Client: The target is UDP-galactopyranose mutase from Bacteroidales, possibly just one domain of it. Its sequence is: MSSKRTKYDYLIVGAGLFGSTFAYLASQAGKKCLVIDKRNHVGGCCYSRRSFGIDVHLYGPHIFHTSNKETWEFVDSLSPMRPFYNQPLAFYRGEIFNLPFNMNTFRQIYGEYLPENIERLIKKDLILTDEPTNLEEYALATVGKTIYDKLIKGYTEKQWGKKCSDLPASLIKRLPLRMTYDNTYFSDQYQGVPKNGYDHLFNQLLKDCDVAVGYDYFGNPDLFSHIADRTLYTGRLDELFGEKTLEFRGLKFEHKILPVLNHQGCAVINYTDSCLPYTRITEHKHFNPVQDSKCCTIITYETPVSGSDTGAIECYPIPTKRNLKIHEMYCGKVLNVIFGGRLADYRYYNMDTTIEKAIQLWKREQMS

My starting design, a 77-residue minibinder, is: MKINFAGNLSEKRKEIIKRNLKKEHPDFLDQFGEDEEITIMPHFIRKRRVRHIIYRKKGEIYEILIITVDEEYLKEE

In silico complex, binder last:
């Protein structure tokens, strides 16, 4: 008989960054891992594909950034990183503004270039509220009406599908106002993209695992319940119970090949005008200038939609008090699987945090 | 014996998998009784080797088997 009887130590449901990092660590410790994903590829939202000599980020720009040296070295040792410092622009009704909010931005808005004068103009533009109760009040009190109207309101309302006055202040990150001309968006010490694309990174993470794409965990419950000693689940927790009660904001992506070498001059432009449905256009060749483009460029439109829309990629939990309470209830009910990642944790966090949480979960499994 | 497949496979591909299993491992399917049920989960190893995970069910007894096929069964026509 040429068949071999086996049982995996781990079934890993989802081949995104969290699941693949856990699988790597478990396999390096000698565990037998099977990784499944219902999509026809690994990499989750980090998935990229080379097309016309360009590494296309199919689910939007994925720039790895961290101040944690160990986390950077973890990724760099698996797939050599190219330093990349994103300098995105904002577009509002024909005007271009630099991001993050810095002295280039303030010169464009106020016509002023001296830090003391800018600080005075911003302070004059503030609309103060003793205890801001929503995102609009918070933004008006921290960056002022002009920046809010041009750079925050339209973008945020498209992103969430609600008025800023109906959104909690907690949804918006801290809004730094930088008195420098530095257009580098992230403040982290280490920033980059894989030289050989995210496909290479995921190949290295999964090299010692069995990997099966095109398999829905819920499509064969008898098979998947018997195939491994332990299961790591990285999907939505409500689906474990046959439910769709948790709300997510989604994205749709539209990729275009254009017969020009340079469409927008930078990797990322944010569109803050409410008259446009999309929030972002990415021009992928700018992530790696040595890529061969064969007389074209590839851009991606990113449009926020309801997570329930056909074809939507569920990206952002909607962390209202109600939704967080529902998620907490599911956490208390989960049996027979361990879980993690953005969907299962009902939290949005960056790629470095994703890796760090997967490492932490593996360390806890080792102590069991 | 009943043969099921995991995943979304065309009938053409299911027949190719059965044919290649029989060709590469002629005695493999003969080990299962008429009252048994198996589910084949085909998946690929990136070095052109193909691995099938077989979930075998006989009454209340369950077994996981792996069988490797070294060939081009995914090439159509």
């Amino acid at each position: 008989m040429s068949s071999k009887r086996t049982k995996y130590d781990y079934l890993i449901v989802g081949a995104g960054l969290f699941g693949s990092t856990f699988a790597y660590l478990a396999s390096q410790a000698g565990k037998k891992c099977l990784v499944i994903d219902k999509r026809n590829h690994v990499g989750g939202c980090c998935y990229s594909r080379r097309s016309f000599g360009i590494d296309v980020h199919l689910y939007g720009p994925h720039i790895f950034h961290t101040s944690n040296k160990e986390t950077w070295e973890f990724v760099d040792s698996l797939s050599p990183m190219r330093p990349f410092y994103n300098q995105p622009l904002a577009f509002y009704r024909g005007e271009i503004f630099n991001l993050p909010f810095n002295m280039n931005t303030f010169r464009q808005i106020y016509g002023e270039y001296l830090p003391e004068n800018i600080e005075r103009l911003i302070k004059k533009d503030l609309i103060l509220t003793d205890e801001p109760t929503n995102l609009e009040e918070y933004a008006l009190a921290t960056v002022g009406k002009t920046i809010y109207d041009k750079l925050i309101k339209g973008y945020t309302e498209k992103q969430w599908g609600k008025k800023c006055s109906d959104l909690p202040a907690s949804l918006i990150k801290r809004l730094p106002l930088r008195m420098t001309y530095d257009n580098t968006y992230f403040s982290d010490q280490y920033q980059g993209v894989p030289k050989n694309g995210y496909d290479h990174l995921f190949n290295q993470l999964l090299k010692d695992c069995d990997v099966a794409v095109g398999y829905d965990y819920f499509g064969n419950p008898d098979l998947f319940s018997h195939i491994a000693d332990r299961t790591l689940y990285t999907g939505r927790l409500d689906e474990l119970f046959g439910e769709k009660t948790l709300e997510f904001r989604g994205l749709k992506f539209e990729h275009k090949i254009l017969p020009v070498l340079n469409h927008q001059g930078c990797a990322v432009i944010n569109y803050t005008d409410s008259c446009l449905p999309y929030t972002r256009i990415t021009e992928h060749k700018h992530f790696n200038p040595v890529q061969d483009s064969k007389c074209c460029t590839i851009i991606t439109y990113e449009t926020p939609v309801s997570g329930s829309d056909t074809g939507a990629i569920e990206c952002y939990p909607i962390p209202t008090k109600r939704n967080l309470k529902i998620h907490e209830m599911y956490c208390g009910k989960v049996l027979n699987v361990i879980f993690g990642g953005r969907l299962a944790d009902y939290r949005y966090y960056n790629m470095d945090t994703t890796i760090e949480k997967a490492i932490q979960l593996w360390k806890r499994e080792q102590m069991s | 014996m009943k043969i099921n497949f995991a995943g979304n496979l065309s009938e053409k591909r299911k027949e190719i998998i059965k044919r290649n299993l029989k060709k590469e491992h002629p005695d493999f399917l003969d080990q299962f009784g008429e009252d048994e049920e198996i589910t084949i989960m085909p998946h690929f190893i990136r070095k052109r080797r193909v691995r099938h995970i077989i979930y075998r069910k006989k009454g209340e007894i369950y077994e996981i088997l792996i069988i490797t096929v070294d060939e081009e069964y995914l090439k159509e026509e």

Where does it sit?

Consultant: Against a patch of strands, loops and a short helix, running from the target's Asp210 to Ile227 and taking in Leu34 and the N-terminal stretch. Every structure and outcome here is a computed prediction, with nothing measured in an assay.

Client: If the binder carried H43M and Y62P, would binding get stronger?

Consultant: Yes, it is predicted to, and this becomes the running best. On the binder's second strand, His43 hydrogen-bonds to the target's Val211 backbone. Met43 gives that up, keeps touching Asp210 and Ala212, and reaches Leu34, so a flexible, greasy side chain may suit this spot. On the fourth strand, Pro62 meets the target's His226, as tyrosine does. Either mutation could be responsible.

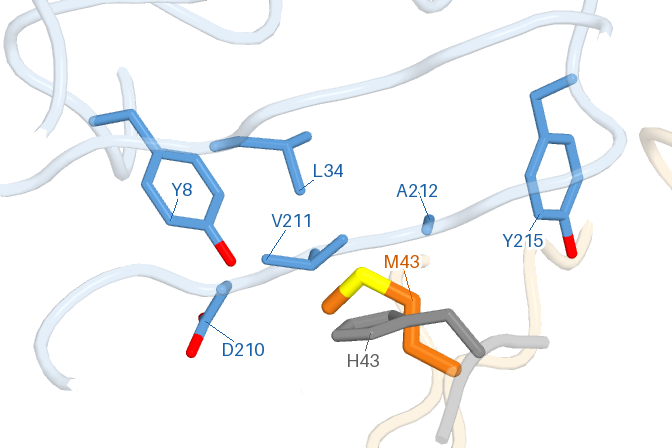
H43M near the target's Leu34, Asp210 and Ala212, with the old side chain gray, the new one orange and target residues blue. Only one of the repeated predictions is pictured each time, with dashes for its possible hydrogen bonds; only those that persist from model to model count as bonds in the text.

Client: With R46K and R51K added, would it hold on more firmly?

Consultant: Yes, more firmly in the model, so both join the running best. On the third strand, Lys51 keeps arginine's positive charge and its salt bridge to the target's Asp210. Neither residue at binder position 46 makes a lasting contact. The contacts don't explain the gain.

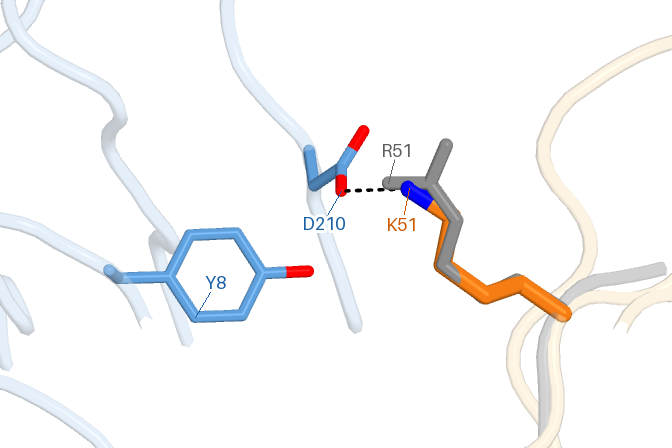
R51K with the target's Tyr8 and Asp210.

Client: Assume A6L and L65V are introduced. Is binding predicted to drop?

Consultant: Yes, it is, so neither is kept. The binder's loop residue Ala6 rests on the target's Tyr215. Leucine also reaches Asn220, but the binder's Met43 slips off Asp210 and Val211, perhaps because the bulk nudges the interface. Binder position 65 only grazes the target either way.

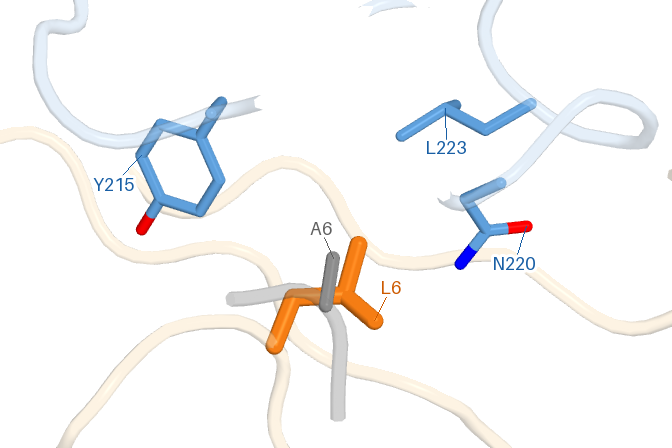
A6L with the target's Tyr215, Asn220 and Leu223.

Client: If we swap in Q31A and I64V, does it hold on differently?

Consultant: Yes, its predicted hold loosens, and the running best stands. On the fourth strand, Val64 meets the target's His226 and Ile227 like isoleucine, but with one carbon fewer it may fill the space less well. On the second helix, Ala31 loses glutamine's faint touch on the target's Ser3.

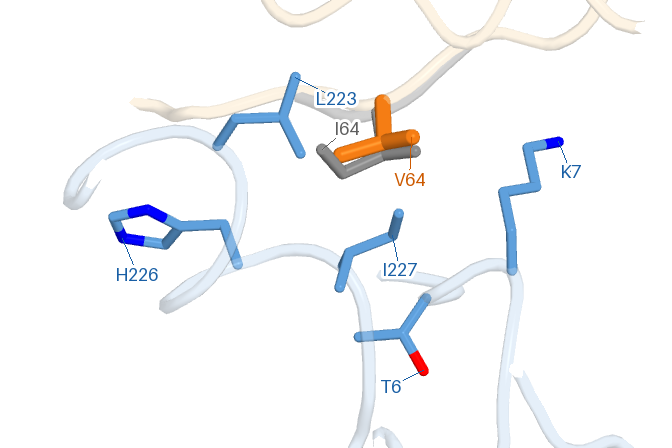
I64V with the target's Leu223, His226 and Ile227.

Client: Would M41F and M43F strengthen binding?

Consultant: No, it is predicted to weaken, so both methionines stay. On the second strand, Met41 lies against the target's Tyr215, Leu223 and Phe224, and phenylalanine adds Leu34, Ala212 and Ile227. Phe43 loses methionine's contact with Val211. Despite touching more, rigid rings may fit this hydrophobic surface less well than flexible chains.

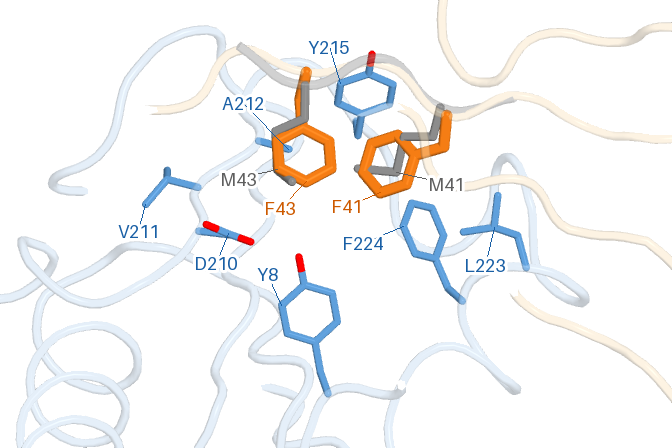
M41F and M43F with the target's Val211, Ala212, Tyr215, Leu223 and Phe224.

Client: Given A6Q and Q31I, would the grip be firmer?

Consultant: No, far less firm in the model, and both are discarded. Gln6 leaves the target's Tyr215 and hydrogen-bonds to Asn220, while Ile31 brushes Arg5 instead of Ser3. The binder shifts, its Met43 taking Tyr215 from Met41. The new hydrogen bond apparently cannot make up for the rearrangement.

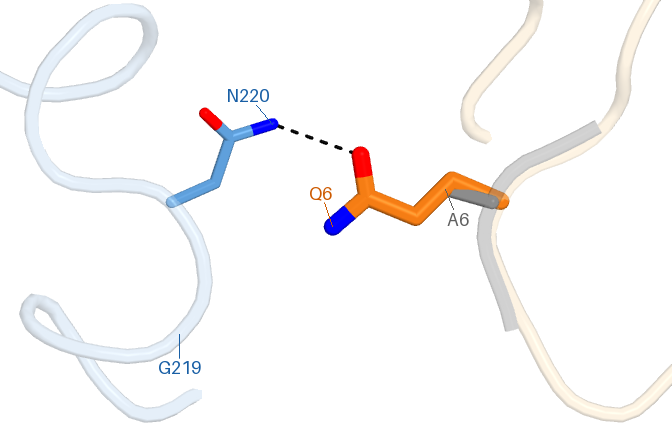
A6Q with the target's Gly219 and Asn220, the old binder laid onto the new pose.

Client: Suppose we make F28Y and M41I. Does predicted binding fall?

Consultant: Yes, steeply, and we keep neither. The model cannot place this binder reliably, so its contacts are unknown. In the running best, Phe28 on the second helix touches the target's Ser3, and Met41 covers the hydrophobic patch. An added hydroxyl or a branched side chain might disturb that fit.

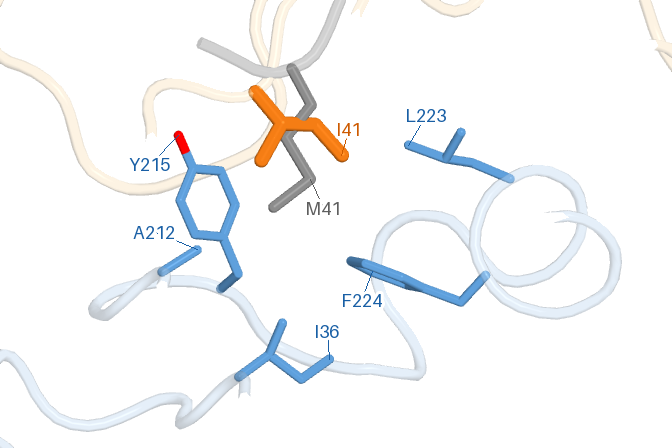
M41I with the target's Tyr215, Leu223 and Phe224.

Client: Do N20L and R56N change the hold?

Consultant: Yes, it is predicted to be much weaker, with no trustworthy placement, so the running best stands. Neither Asn20, on the binder's first helix, nor Arg56, on its third strand, touches the target consistently. Contacts offer no explanation, though the binder's own fold may be affected.

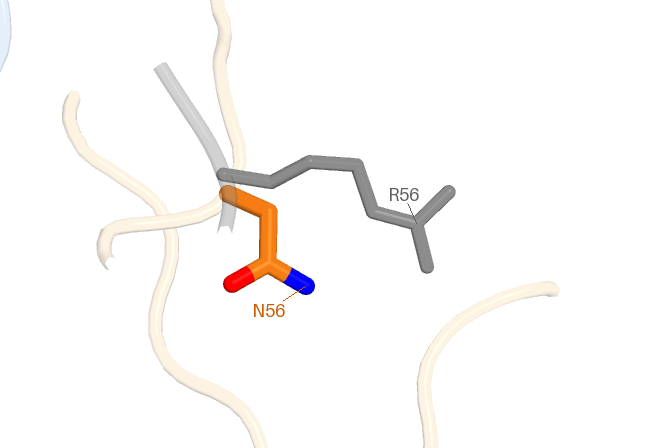
R56N, with no target residue close enough to draw.

Client: If it carried E63P and I67L, would binding improve?

Consultant: No, computed binding weakens, and both are dropped. On the fourth strand, Glu63 lies against the target's Arg5, an opposite charge. Pro63 loses that and meets His226, which the binder's Pro62 leaves. Leu67 only skims the target's Ser2 and Ser3, where isoleucine sits against Ser3. This strand's fit may suffer.

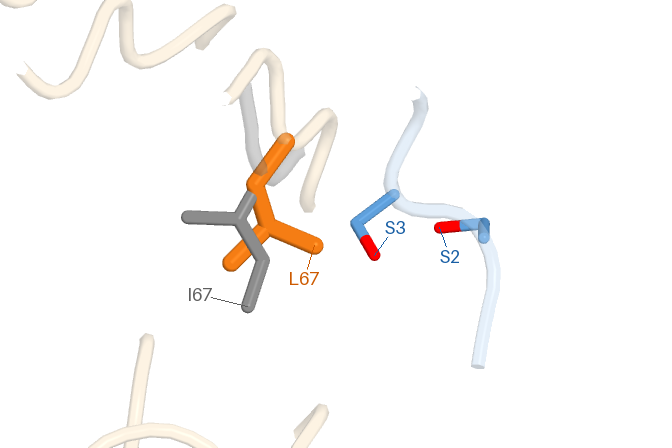
I67L with the target's Ser2 and Ser3.

Client: With F28L and L65A, would it hold more firmly?

Consultant: No, the predicted hold is far looser, so neither stays. Leu28 loses phenylalanine's contact with the target's Ser3 and just brushes Met1. Ala65 picks up Ser3, whereas leucine grazes Lys4 and Arg5. Shrinking two hydrophobic side chains might loosen the binder's own packing.

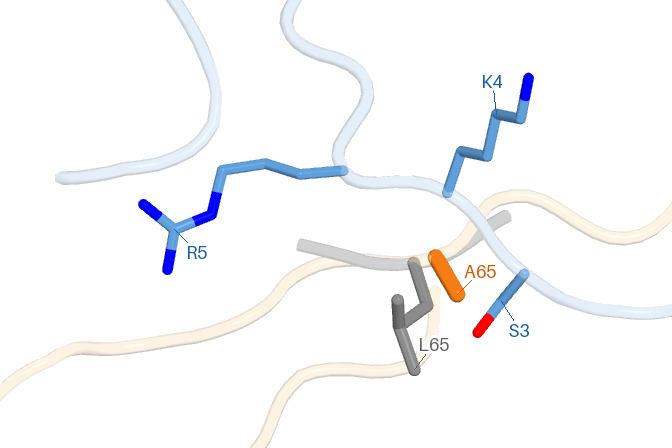
L65A with the target's Ser3, Lys4 and Arg5.

Client: Assume A6P and F28V go in. Is a drop predicted?

Consultant: Yes, a large one, and the running best is unchanged. Pro6 still rests on the target's Tyr215, but Val28 loses Ser3 and the binder shifts position. A stiffer loop or the missing aromatic ring could be the cause.

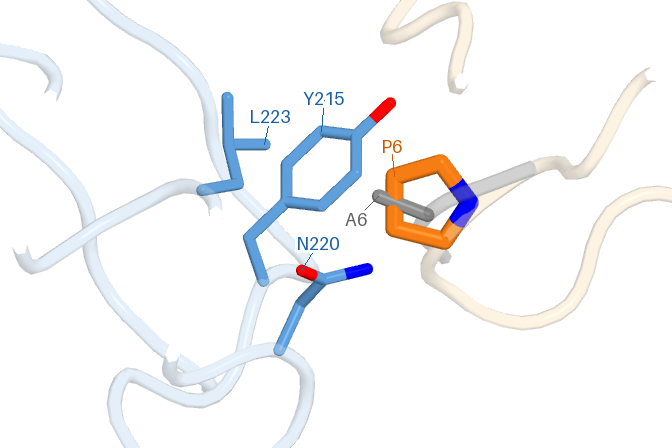
A6P with the target's Tyr215, Asn220 and Leu223.

Client: If we pair A6L with I64V, is the hold any different?

Consultant: Yes, it weakens in the model, so the pair is set aside. Leu6 extends from the target's Tyr215 to Asn220 and Phe224, and Val64 keeps His226 and Ile227, but the binder's Tyr55 loses His226. Both mutations also appear in earlier losing rounds, though never alone.

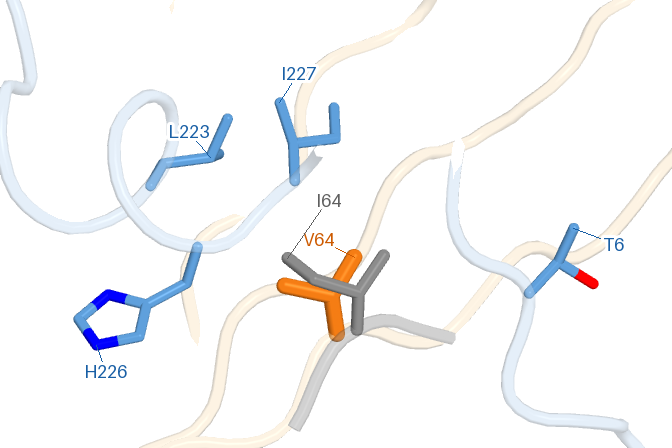
I64V with the target's Thr6, Leu223, His226 and Ile227.

Client: Would E63L and L65V make binding stronger?

Consultant: No, it is expected to be much weaker, and neither is kept. Leu63 hardly reaches the target's Arg5, and Val65 moves to Ser3. The binder's Met43 loses Asp210 and Val211. As with proline, removing the negative charge beside Arg5 may contribute.

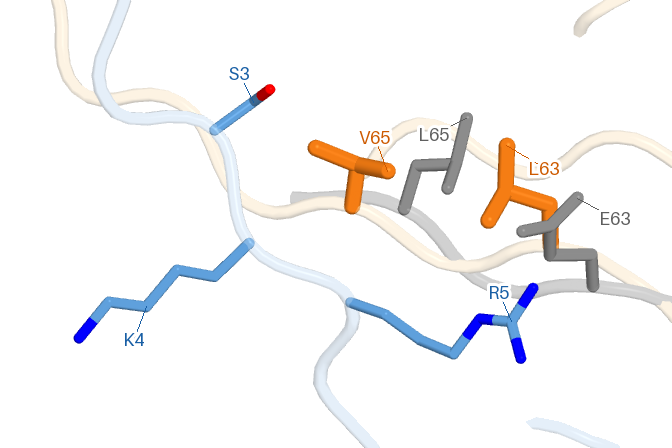
L65V and E63L with the target's Ser3, Lys4 and Arg5.

Client: Given Q31M and K51R, would it grip more firmly?

Consultant: No, less firmly by prediction, so Gln31 and Lys51 remain. Met31 settles against the target's Met1 instead of brushing Ser3, and Arg51 keeps the Asp210 salt bridge. With the second round, this hints that lysine suits position 51 better, but both comparisons include another mutation.

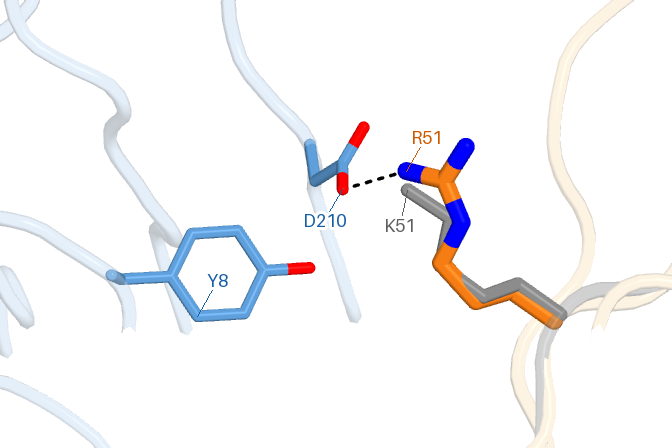
K51R with the target's Tyr8 and Asp210.

Client: Suppose we introduce A6I and M43Q. Does predicted binding drop?

Consultant: Yes, sharply, with no dependable bound position, and both are left out. Glutamine puts a polar amide where methionine meets the target's Leu34, Val211 and Ala212, and isoleucine may crowd the loop beside Tyr215. Both explanations are guesses.

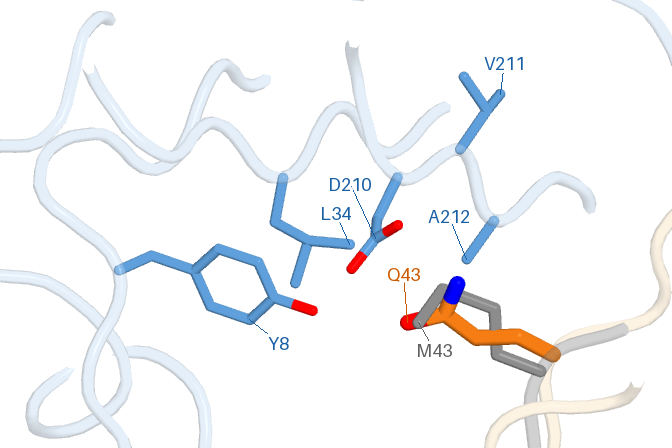
M43Q with the target's Leu34, Asp210, Val211 and Ala212.

Client: If we swap in G7K and F44Q, does the hold change?

Consultant: Yes, it holds better in the model, making this the running best. The binder's Gly7 only skims the target's Tyr215 and Asn220. Lysine there lies against Tyr215 and hydrogen-bonds to the Val213 backbone, while the binder's Ala6 gains a backbone hydrogen bond to Asn220. Position 44 barely reaches the target's Val211 either way. That points to G7K, without isolating it.

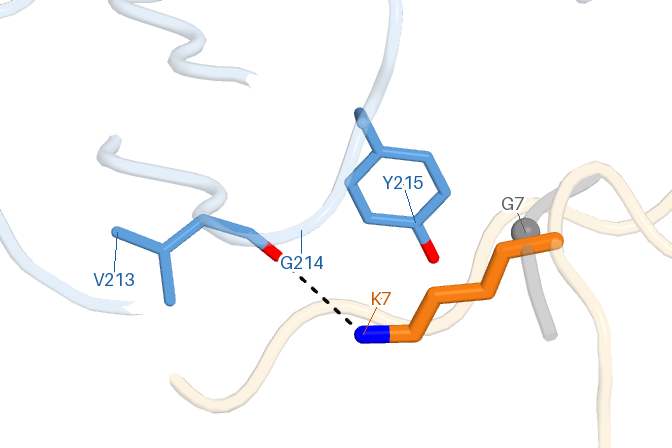
G7K with the target's Val213, Gly214 and Tyr215.

Client: Which design is best overall?

Consultant: That last one, carrying G7K, H43M, F44Q, R46K, R51K and Y62P. It is predicted to bind far better than the start, with a confidently modelled interface. Its sequence is: MKINFAKNLSEKRKEIIKRNLKKEHPDFLDQFGEDEEITIMPMQIKKRRVKHIIYRKKGEIPEILIITVDEEYLKEE

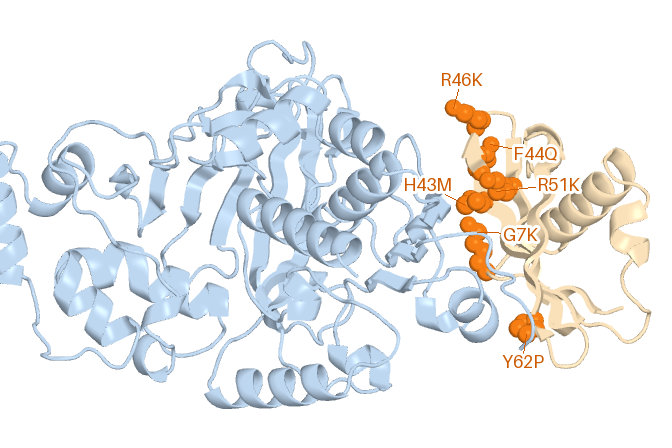
The final complex, target pale blue and binder pale orange, with side chains that differ from the start as orange spheres.

Client: So what does this target want from a binder?

Consultant: The predictions favor flexible hydrophobic side chains in the middle: Met41 on the target's Tyr215, Leu223 and Phe224, and Met43 on Leu34, Val211 and Ala212. The binder's Ile53, Tyr55, Pro62 and Ile64 cover the helix end around the target's His226 and Ile227. A positive charge at binder position 51 pairs with Asp210. A small residue at binder position 6 and a lysine at 7 suit the target's Tyr215, which also hydrogen-bonds with the backbone of the binder's Pro42.

They disfavor enlarging binder position 6, putting rings at both 41 and 43, shortening Ile64, and replacing Phe28, Gln31, Glu63 or Leu65. Since every mutation comes paired, these are tendencies, and extra contacts alone do not ensure better predicted binding.